Mutational analysis of a minibinder against a thioesterase superfamily protein

An aspartate projecting from a helix, next to a β-strand with backbone groups available for pairing, distinguished the binding site on the target, a thioesterase superfamily protein from Actinomycetes. The starting design was a minibinder of 92 residues. None of the binders described here was made or assayed, and all structures and effects on binding were computed.

Target sequence: MDAYGHVNNAVFVRYLEEARIDFLFRPDKDFKQGSVVTRHEIDYKRQLVHRHAPVDIELWVEEIRAASFKVAYEVKDPGQVYVRATTVIVPFDFQAQRPRRLTAEEREFLEEYRDTEDGPDDKKRRIGDEAVAA

Starting binder sequence: MSIKEVLKKLEKLKKIKSKDEIVRNAVYIIRDYRNKLNKEDVKKILKILKELDEDVYEYFSDNIYKIMKTKRLRFLIYKGKFAVWFFPEESR

Backbone model:
């Protein structure tokens, strides 16, 4: 980090990239045909000015289209959110040098991590019961 | 895709020495097939995990259904280092 435990904005981008890479490029499950990032949107909500505490990154899939998908992130600790971000990713055929559609396998994988009930576009309808049971 | 292939992937984790890496890979394997796993499959999975490592077994025996349910991945940044962990609701 910087000299005072302050995490600058560029370091947050690196953390998001590391999380995304781990999510997409596993040893036995991967996007074999490749993909490219076309857009990041990052909202810096609060400075992370303190020195040492562990900070969580939550990552999920916010949107899946035929030829793109969006990953969402929150960087936070129990009391507050430091960064909210999204990344748009386009499956890409590097031999043909053009965008391609998600395969059925890729779509199935992304659907396992799709979460549609959080974030700003929730419209505050209902959090659901937060059914704690299970 | 079959339970036999899932179990074979879990057996390959014997080559990994780090418990954290074993847990990380096992979480991904289980989640990738969670919609195809039944109660008997879970028993077979837990049996293999116990043969791998008792601490790994205890983690999964407590958490496997939570791991199968969560939609979000969780990672930690600690002391300026990036660490990858799965935390399906409350476990680390």
């Amino acid at each position: 980090m910087d000299a005072y435990g302050h995490v600058n904005n560029a370091v947050f981008v690196r953390y998001l990239e590391e999380a995304r890479i781990d999510f997409l490029f596993r040893p036995d499950k991967d996007f074999k045909q490749g993909s490219v990032v076309t857009r990041h949107e990052i909202d810096y909500k609060r400075q992370l000015v303190h020195r040492h505490a562990p900070v969580d990154i939550e990552l999920w899939v916010e949107e899946i289209r035929a030829a793109s998908f969006k990953v969402a992130y929150e960087v936070k600790d129990p009391g507050q959110v430091y960064v909210r971000a999204t990344t748009v990713i386009v499956p890409f055929d590097f031999q043909a040098q053009r965008p391609r559609r998600l395969t059925a396998e890729e779509r199935e994988f992304l659907e396992e991590y799709r979460d549609t009930e959080d974030g700003p576009d929730d419209k505050k309808r209902r959090i659901g019961d937060e059914a704690v049971a299970a | 895709m079959s339970i036999k292939e899932v179990l074979k992937k879990l057996e390959k984790l014997k080559k990994i020495k780090s418990k954290d890496e074993i847990v990380r890979n096992a979480v991904y394997i289980i989640r990738d097939y969670r919609n195809k796993l039944n109660k008997e499959d879970v028993k077979k999975i837990l049996k293999i995990l116990k043969e791998l490592d008792e601490d790994v077994y205890e983690y999964f025996s407590d958490n496997i259904y939570k791991i199968m349910k969560t939609k979000r991945l969780r990672f930690l940044i600690y002391k300026g280092k990036f660490a990858v962990w799965f935390f399906p609701e409350e476990s680390r």

In the starting model, this aspartate, target D22, lay against helix 2 and strand 1 of the binder. Strand 1 also paired with the target strand running from V55 to L59. Each mutant was built from and compared with the reference, the best design up to that point, beginning with the starting sequence.

1. R24→I, in binder helix 2, was predicted to impair binding. The arginine had formed a salt bridge with target D22, which a short, uncharged isoleucine could not supply. The mutant could not be placed reliably on the target, so the loss of this charge pair remained an inferred cause.

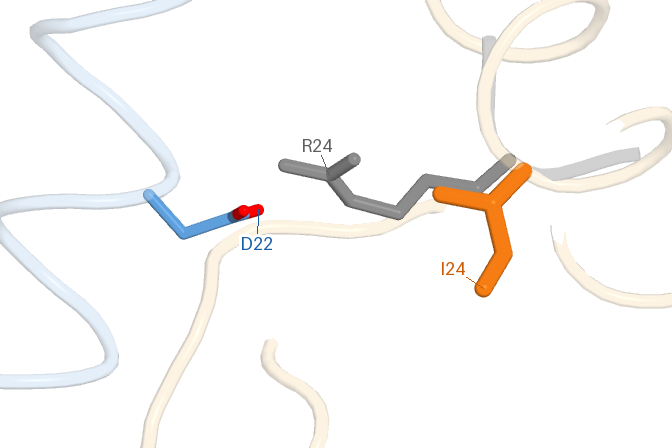
R24→I beside target D22, with the mutant laid onto the earlier pose, the old side chain in gray, the new one in orange and the target residue in blue. Here and below, any dashes link polar atoms that lie close in one sampled model; some don't hold up in repeat predictions, and the text doesn't count them.

2. With F75→I, in binder strand 1, predicted affinity fell. The phenylalanine ring had rested against target A19, D22, I57 and L59, spanning helix and strand, while its backbone hydrogen-bonded to that of I57. No dependable binding mode emerged for the mutant. The smaller, β-branched isoleucine probably could not cover the same surface.

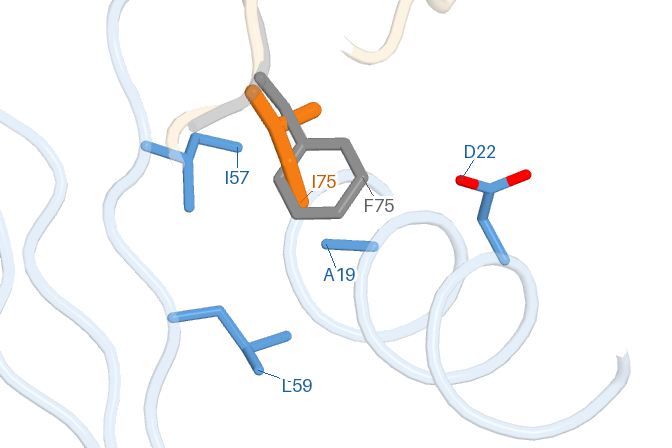
F75→I with target A19, D22, I57 and L59.

3. L73→I, earlier in the same strand, left predicted affinity about the same. Both isomers lay against target F23 and Y113 and kept the backbone hydrogen bond to target L59, suggesting that this aromatic patch accepted either shape. The hydrogen bond to Y113 passed from binder R31 to binder D32. The mutation was not retained.

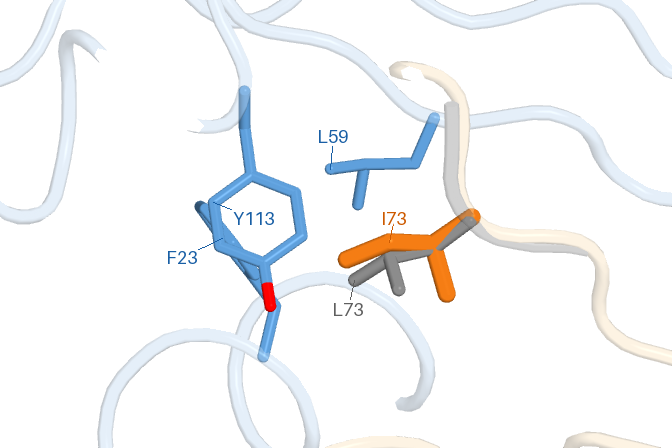
L73→I with target F23, L59 and Y113.

4. The I48→F mutant, altered in binder helix 3, was level with the reference by the score and was set aside. Neither side chain made lasting contact with the target. Elsewhere, binder F82 gained contact with target I57, and binder D32 again replaced R31 as hydrogen-bond partner to target Y113, without evident net benefit.

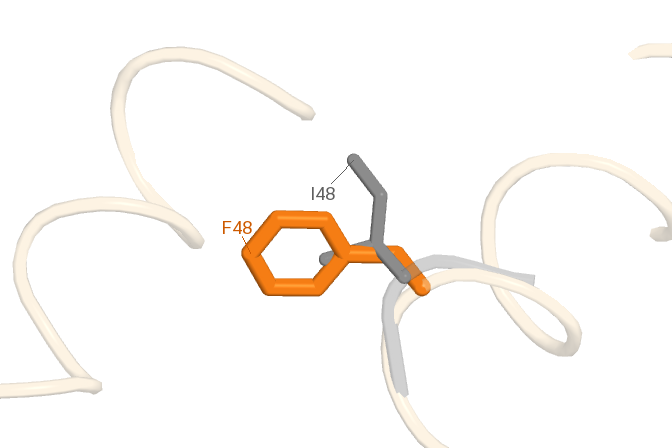
I48→F, with the old binder laid onto the new pose and no target residue near enough to draw.

5. K69→L, in binder helix 5, had no appreciable effect on predicted binding and was not kept. Neither residue engaged the target steadily, and the positive charge appeared dispensable. The backbone of binder G80 acquired a hydrogen bond to target Y15, while binder R31 lost its bond to target Y113.

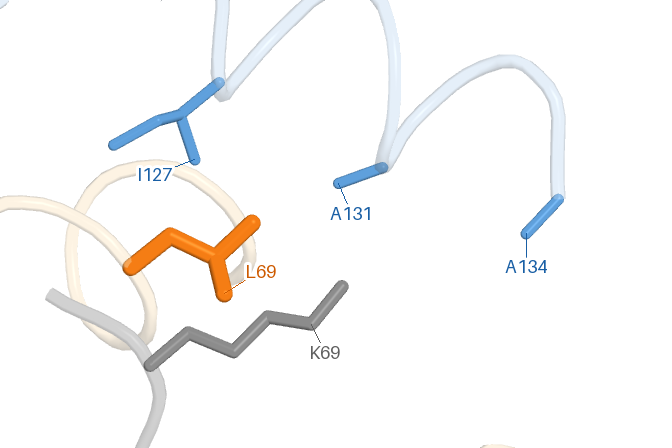
K69→L with target I127, A131 and A134.

6. Predicted affinity held steady after Y78→E, in binder strand 1. Glutamate leaned on target P54 as tyrosine had, so this contact did not seem to require an aromatic ring. The starting design remained the reference.

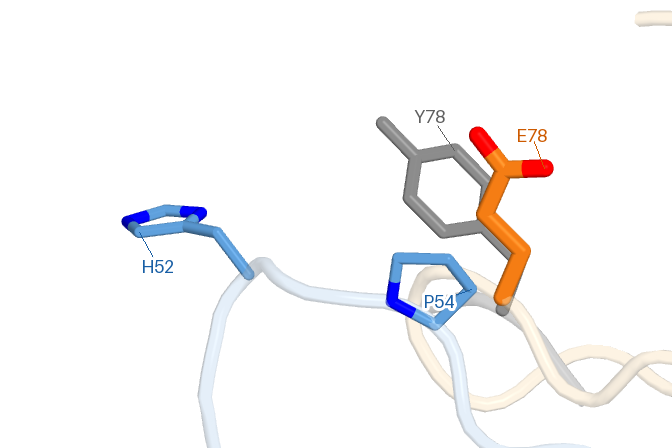
Y78→E with target H52 and P54.

7. K71→D, in the binder loop leading into strand 1, was inferior by the score. The lysine had lain against target D115, whereas the mutant's position on the target was uncertain. An aspartate here would bring negative charge toward an acidic stretch of the target, making repulsion a plausible explanation.

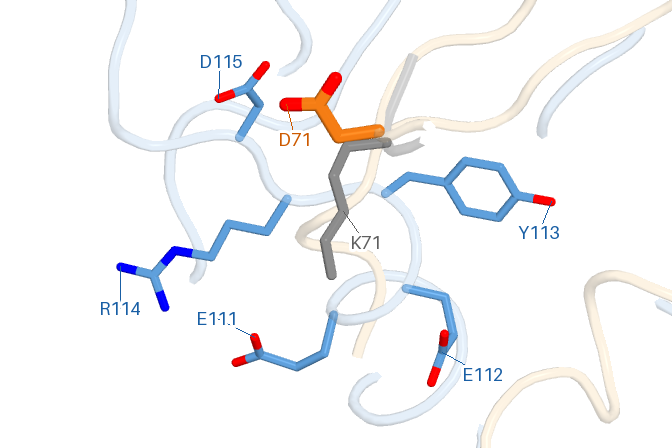
K71→D laid onto the earlier pose, with target E111, E112, Y113, R114 and D115.

8. The pair L76→V + F87→P was predicted to improve binding, and this mutant became the reference. In binder strand 1, L76 had contacted target D56, and the valine instead met target P54. Binder position 87, in a loop, had no persistent target contact before or after. Valine generally favors β-strands and proline can stiffen a loop, but neither mutation was examined alone, so the gain could not be assigned to either.

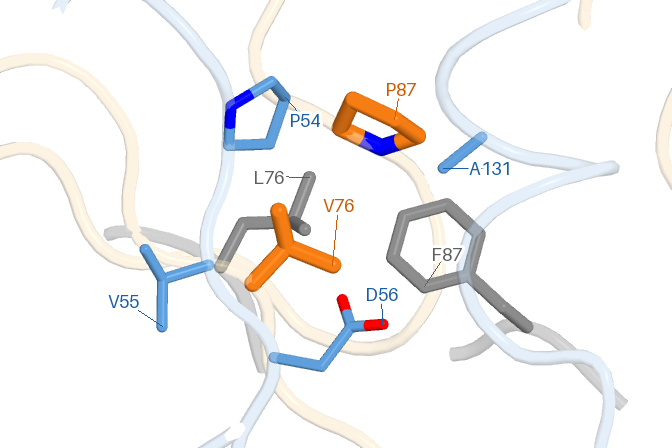
L76→V + F87→P with target P54, V55, D56 and A131.

9. F75→L, in strand 1 of the new reference, lowered predicted affinity. Leucine preserved the backbone bond to target I57 and the contact with A19, but lost the ring's packing against target D22, I57 and L59, and the binder shifted on the target. Together with the isoleucine result, this suggested that a medium-sized aliphatic side chain underfilled the space between the target's helix and strand.

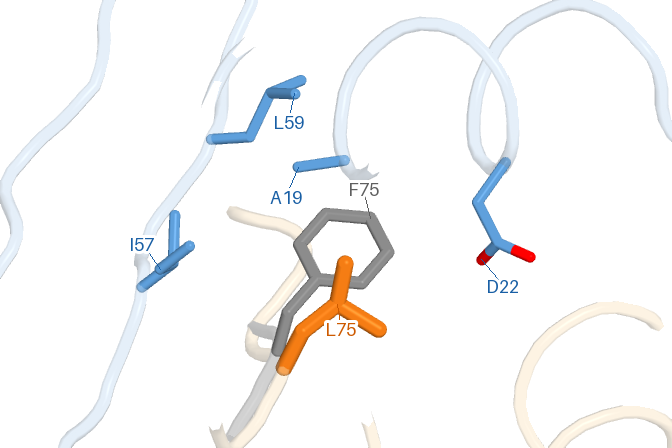
F75→L with target A19, D22, I57 and L59.

10. I77→M, also in binder strand 1, proved inferior by the score. Methionine still touched target Y15 and paired with the backbone of V55, but it gave up the isoleucine's contact with target I57. Binder R72 also ceased to pack against target E58. A compact, β-branched residue probably fitted this hydrophobic patch better than a flexible, unbranched one.

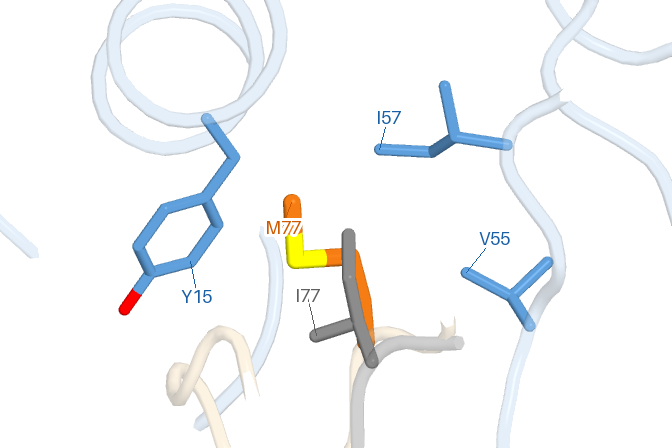
I77→M with target Y15, V55 and I57.

11. With F75→W, predicted affinity rose, and the mutation was carried forward. Tryptophan kept the strand's backbone bond to target I57 and the packing against A19, D22 and L59, though not against I57. It added a hydrogen bond to target D22, for which the indole NH offers a donor that phenylalanine lacks, and binder R74 gained packing against target D56. The substitutions at this position thus pointed to a preference for a large aromatic ring, preferably one able to bond with the aspartate.

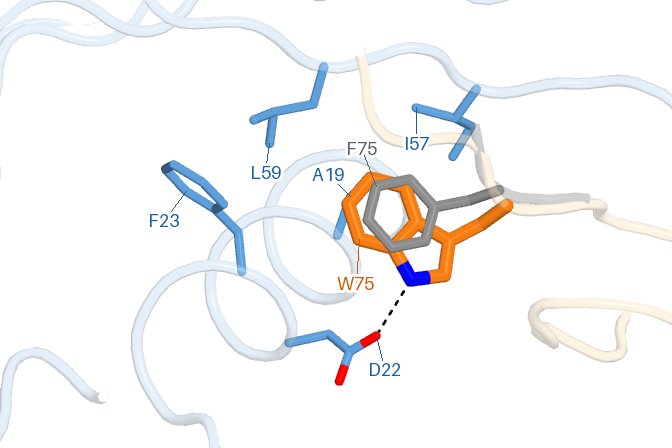
F75→W with target A19, D22, F23, I57 and L59.

12. R72→A + I77→S was predicted to impair binding severely. Binder R72, in the loop before strand 1, had formed salt bridges with target E58 and D115 and lain against W60, albeit near the like charge of target K76. Binder I77 had covered target Y15 and I57. The mutant yielded no trustworthy arrangement of the complex. Removing charge pairing and hydrophobic bulk together was the likely cause, although their shares could not be separated.

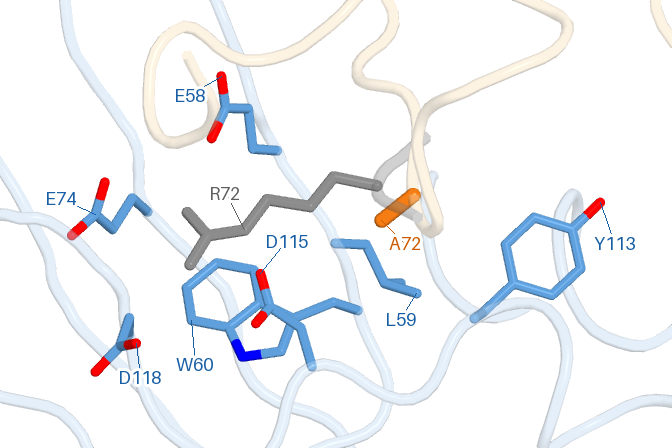
R72→A laid onto the earlier pose, with target E58, W60, D115 and nearby residues.

13. F82→L, in binder strand 2, was superior by the score and was adopted into the reference. Phenylalanine had contacted target E18, A19 and I57. Leucine kept E18 and A19, exchanged I57 for D22, and added a backbone hydrogen bond to E18. In binder helix 2, Y28 settled against target F23 and Y113, and R31 bonded to the backbone of target E112. Packing was lost between binder R74 and target D56, and between binder W75 and target A19 and D22. The smaller side chain may have allowed the binder to seat more favorably along the target's helices.

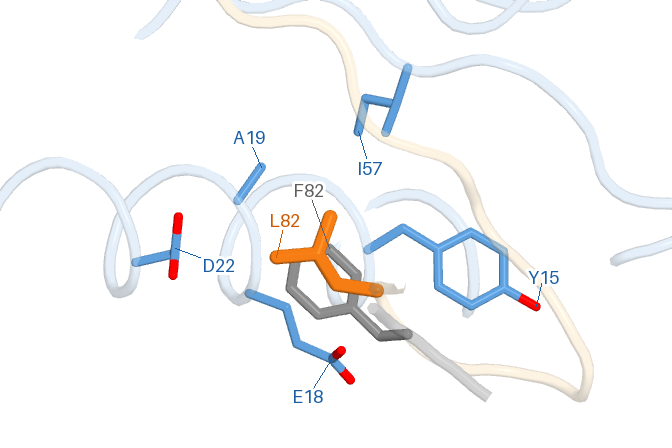
F82→L with target Y15, E18, A19, D22 and I57.

14. After Y28→N + R72→L, predicted affinity fell steeply. Y28, in binder helix 2, had hydrogen-bonded to target D22 and rested against F23, R26 and Y113, while binder R72 had paired with target E58 and D115. Asparagine was probably too short to replace the tyrosine, and leucine could form no salt bridges. The mutant could not be positioned with confidence, and neither mutation could be singled out.

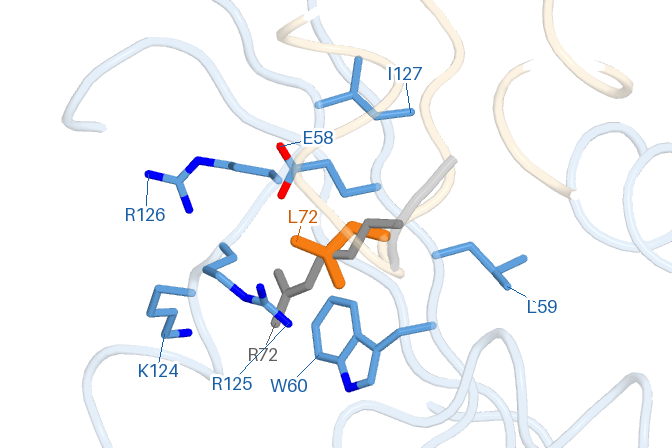
R72→L with target E58, L59, W60 and K124 to I127.

15. The helix 5 mutant K69→A was far inferior by the score. Neither residue had a stable target contact, so direct interactions did not explain the result. Elsewhere, binder Y28 lost target F23 and Y113, and binder R31 lost its bond to the target E112 backbone, although binder Y28, R74 and W75 gained packing against target D22, D56 and A19, respectively. Since leucine had been tolerated, albeit in an earlier reference, a longer side chain here may have supported the binder's own structure.

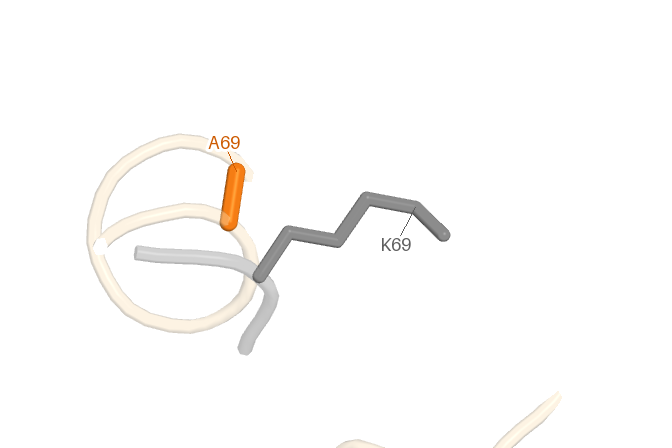
K69→A, with no target residue near enough to draw.

16. N35→K + K69→A was predicted to impair binding greatly. In the binder loop after helix 2, N35 had only grazed target E112, and the lysine formed a salt bridge with it. A69 again had no lasting target contact, and binder Y28 and R31 lost the same interactions as with K69→A alone, despite added packing by binder R72, R74 and W75. The alanine could therefore have accounted for the decline, which the new salt bridge did not rescue.

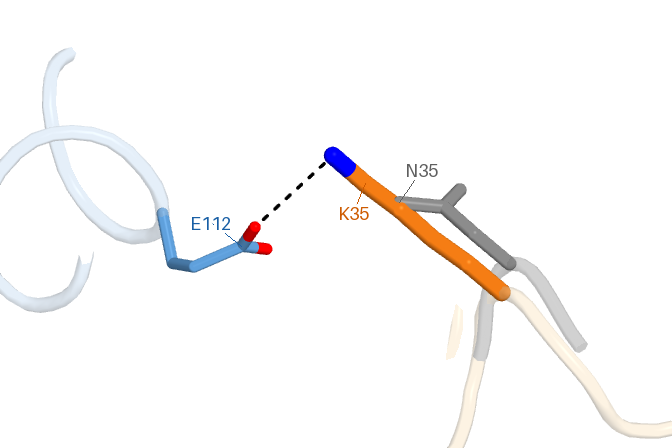
N35→K with target E112.

17. Y28→W, in binder helix 2, caused a large fall in predicted affinity. Tryptophan maintained the packing against target F23, R26 and Y113 but lost the hydrogen bond to D22. Binder R31 also lost its bond to the target E112 backbone, and binder V76 and I77 their packing against target V55, while binder R74 and W75 gained some packing. Aromatic bulk alone seemed insufficient, probably because the tyrosine hydroxyl reached D22 where the indole could not.

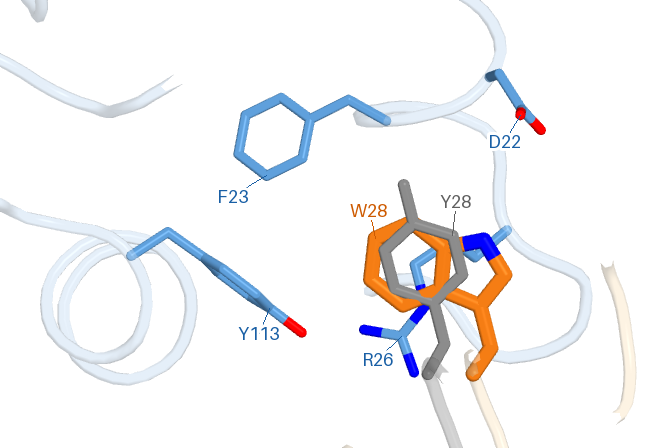
Y28→W with target D22, F23, R26 and Y113.

The best design overall was mutant 13, carrying F75→W + L76→V + F82→L + F87→P. It was far superior to the starting design by the score, and its interface was predicted with confidence.

Final binder sequence: MSIKEVLKKLEKLKKIKSKDEIVRNAVYIIRDYRNKLNKEDVKKILKILKELDEDVYEYFSDNIYKIMKTKRLRWVIYKGKLAVWFPPEESR

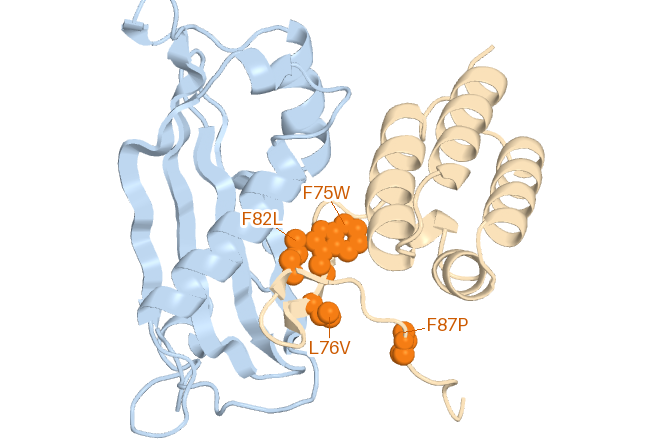
The final complex, with the target in pale blue, the binder in pale orange and the side chains that differ from the start as orange spheres.

Taken together, the predictions favored a binder that paired a strand with target V55 to L59 and surrounded target D22 with complementary partners: arginine at binder position 24, tyrosine at 28 and tryptophan at 75. Hydrophobic contact was best supplied by isoleucine at 77, against target Y15 and I57, and by leucine at 82, against the helix bearing D22. Position 73 accepted leucine or isoleucine, and position 78 tyrosine or glutamate, while V76 and P87 were supported only as a pair. Basic residues at binder positions 71 and 72 appeared to suit the acidic surface around target E58 and D115, although R72 was replaced only alongside other mutations. The predictions disfavored isoleucine or leucine at 75, methionine at 77, aspartate at 71, alanine at 69, and replacements at 24 or 28 that gave up a polar bond to target D22.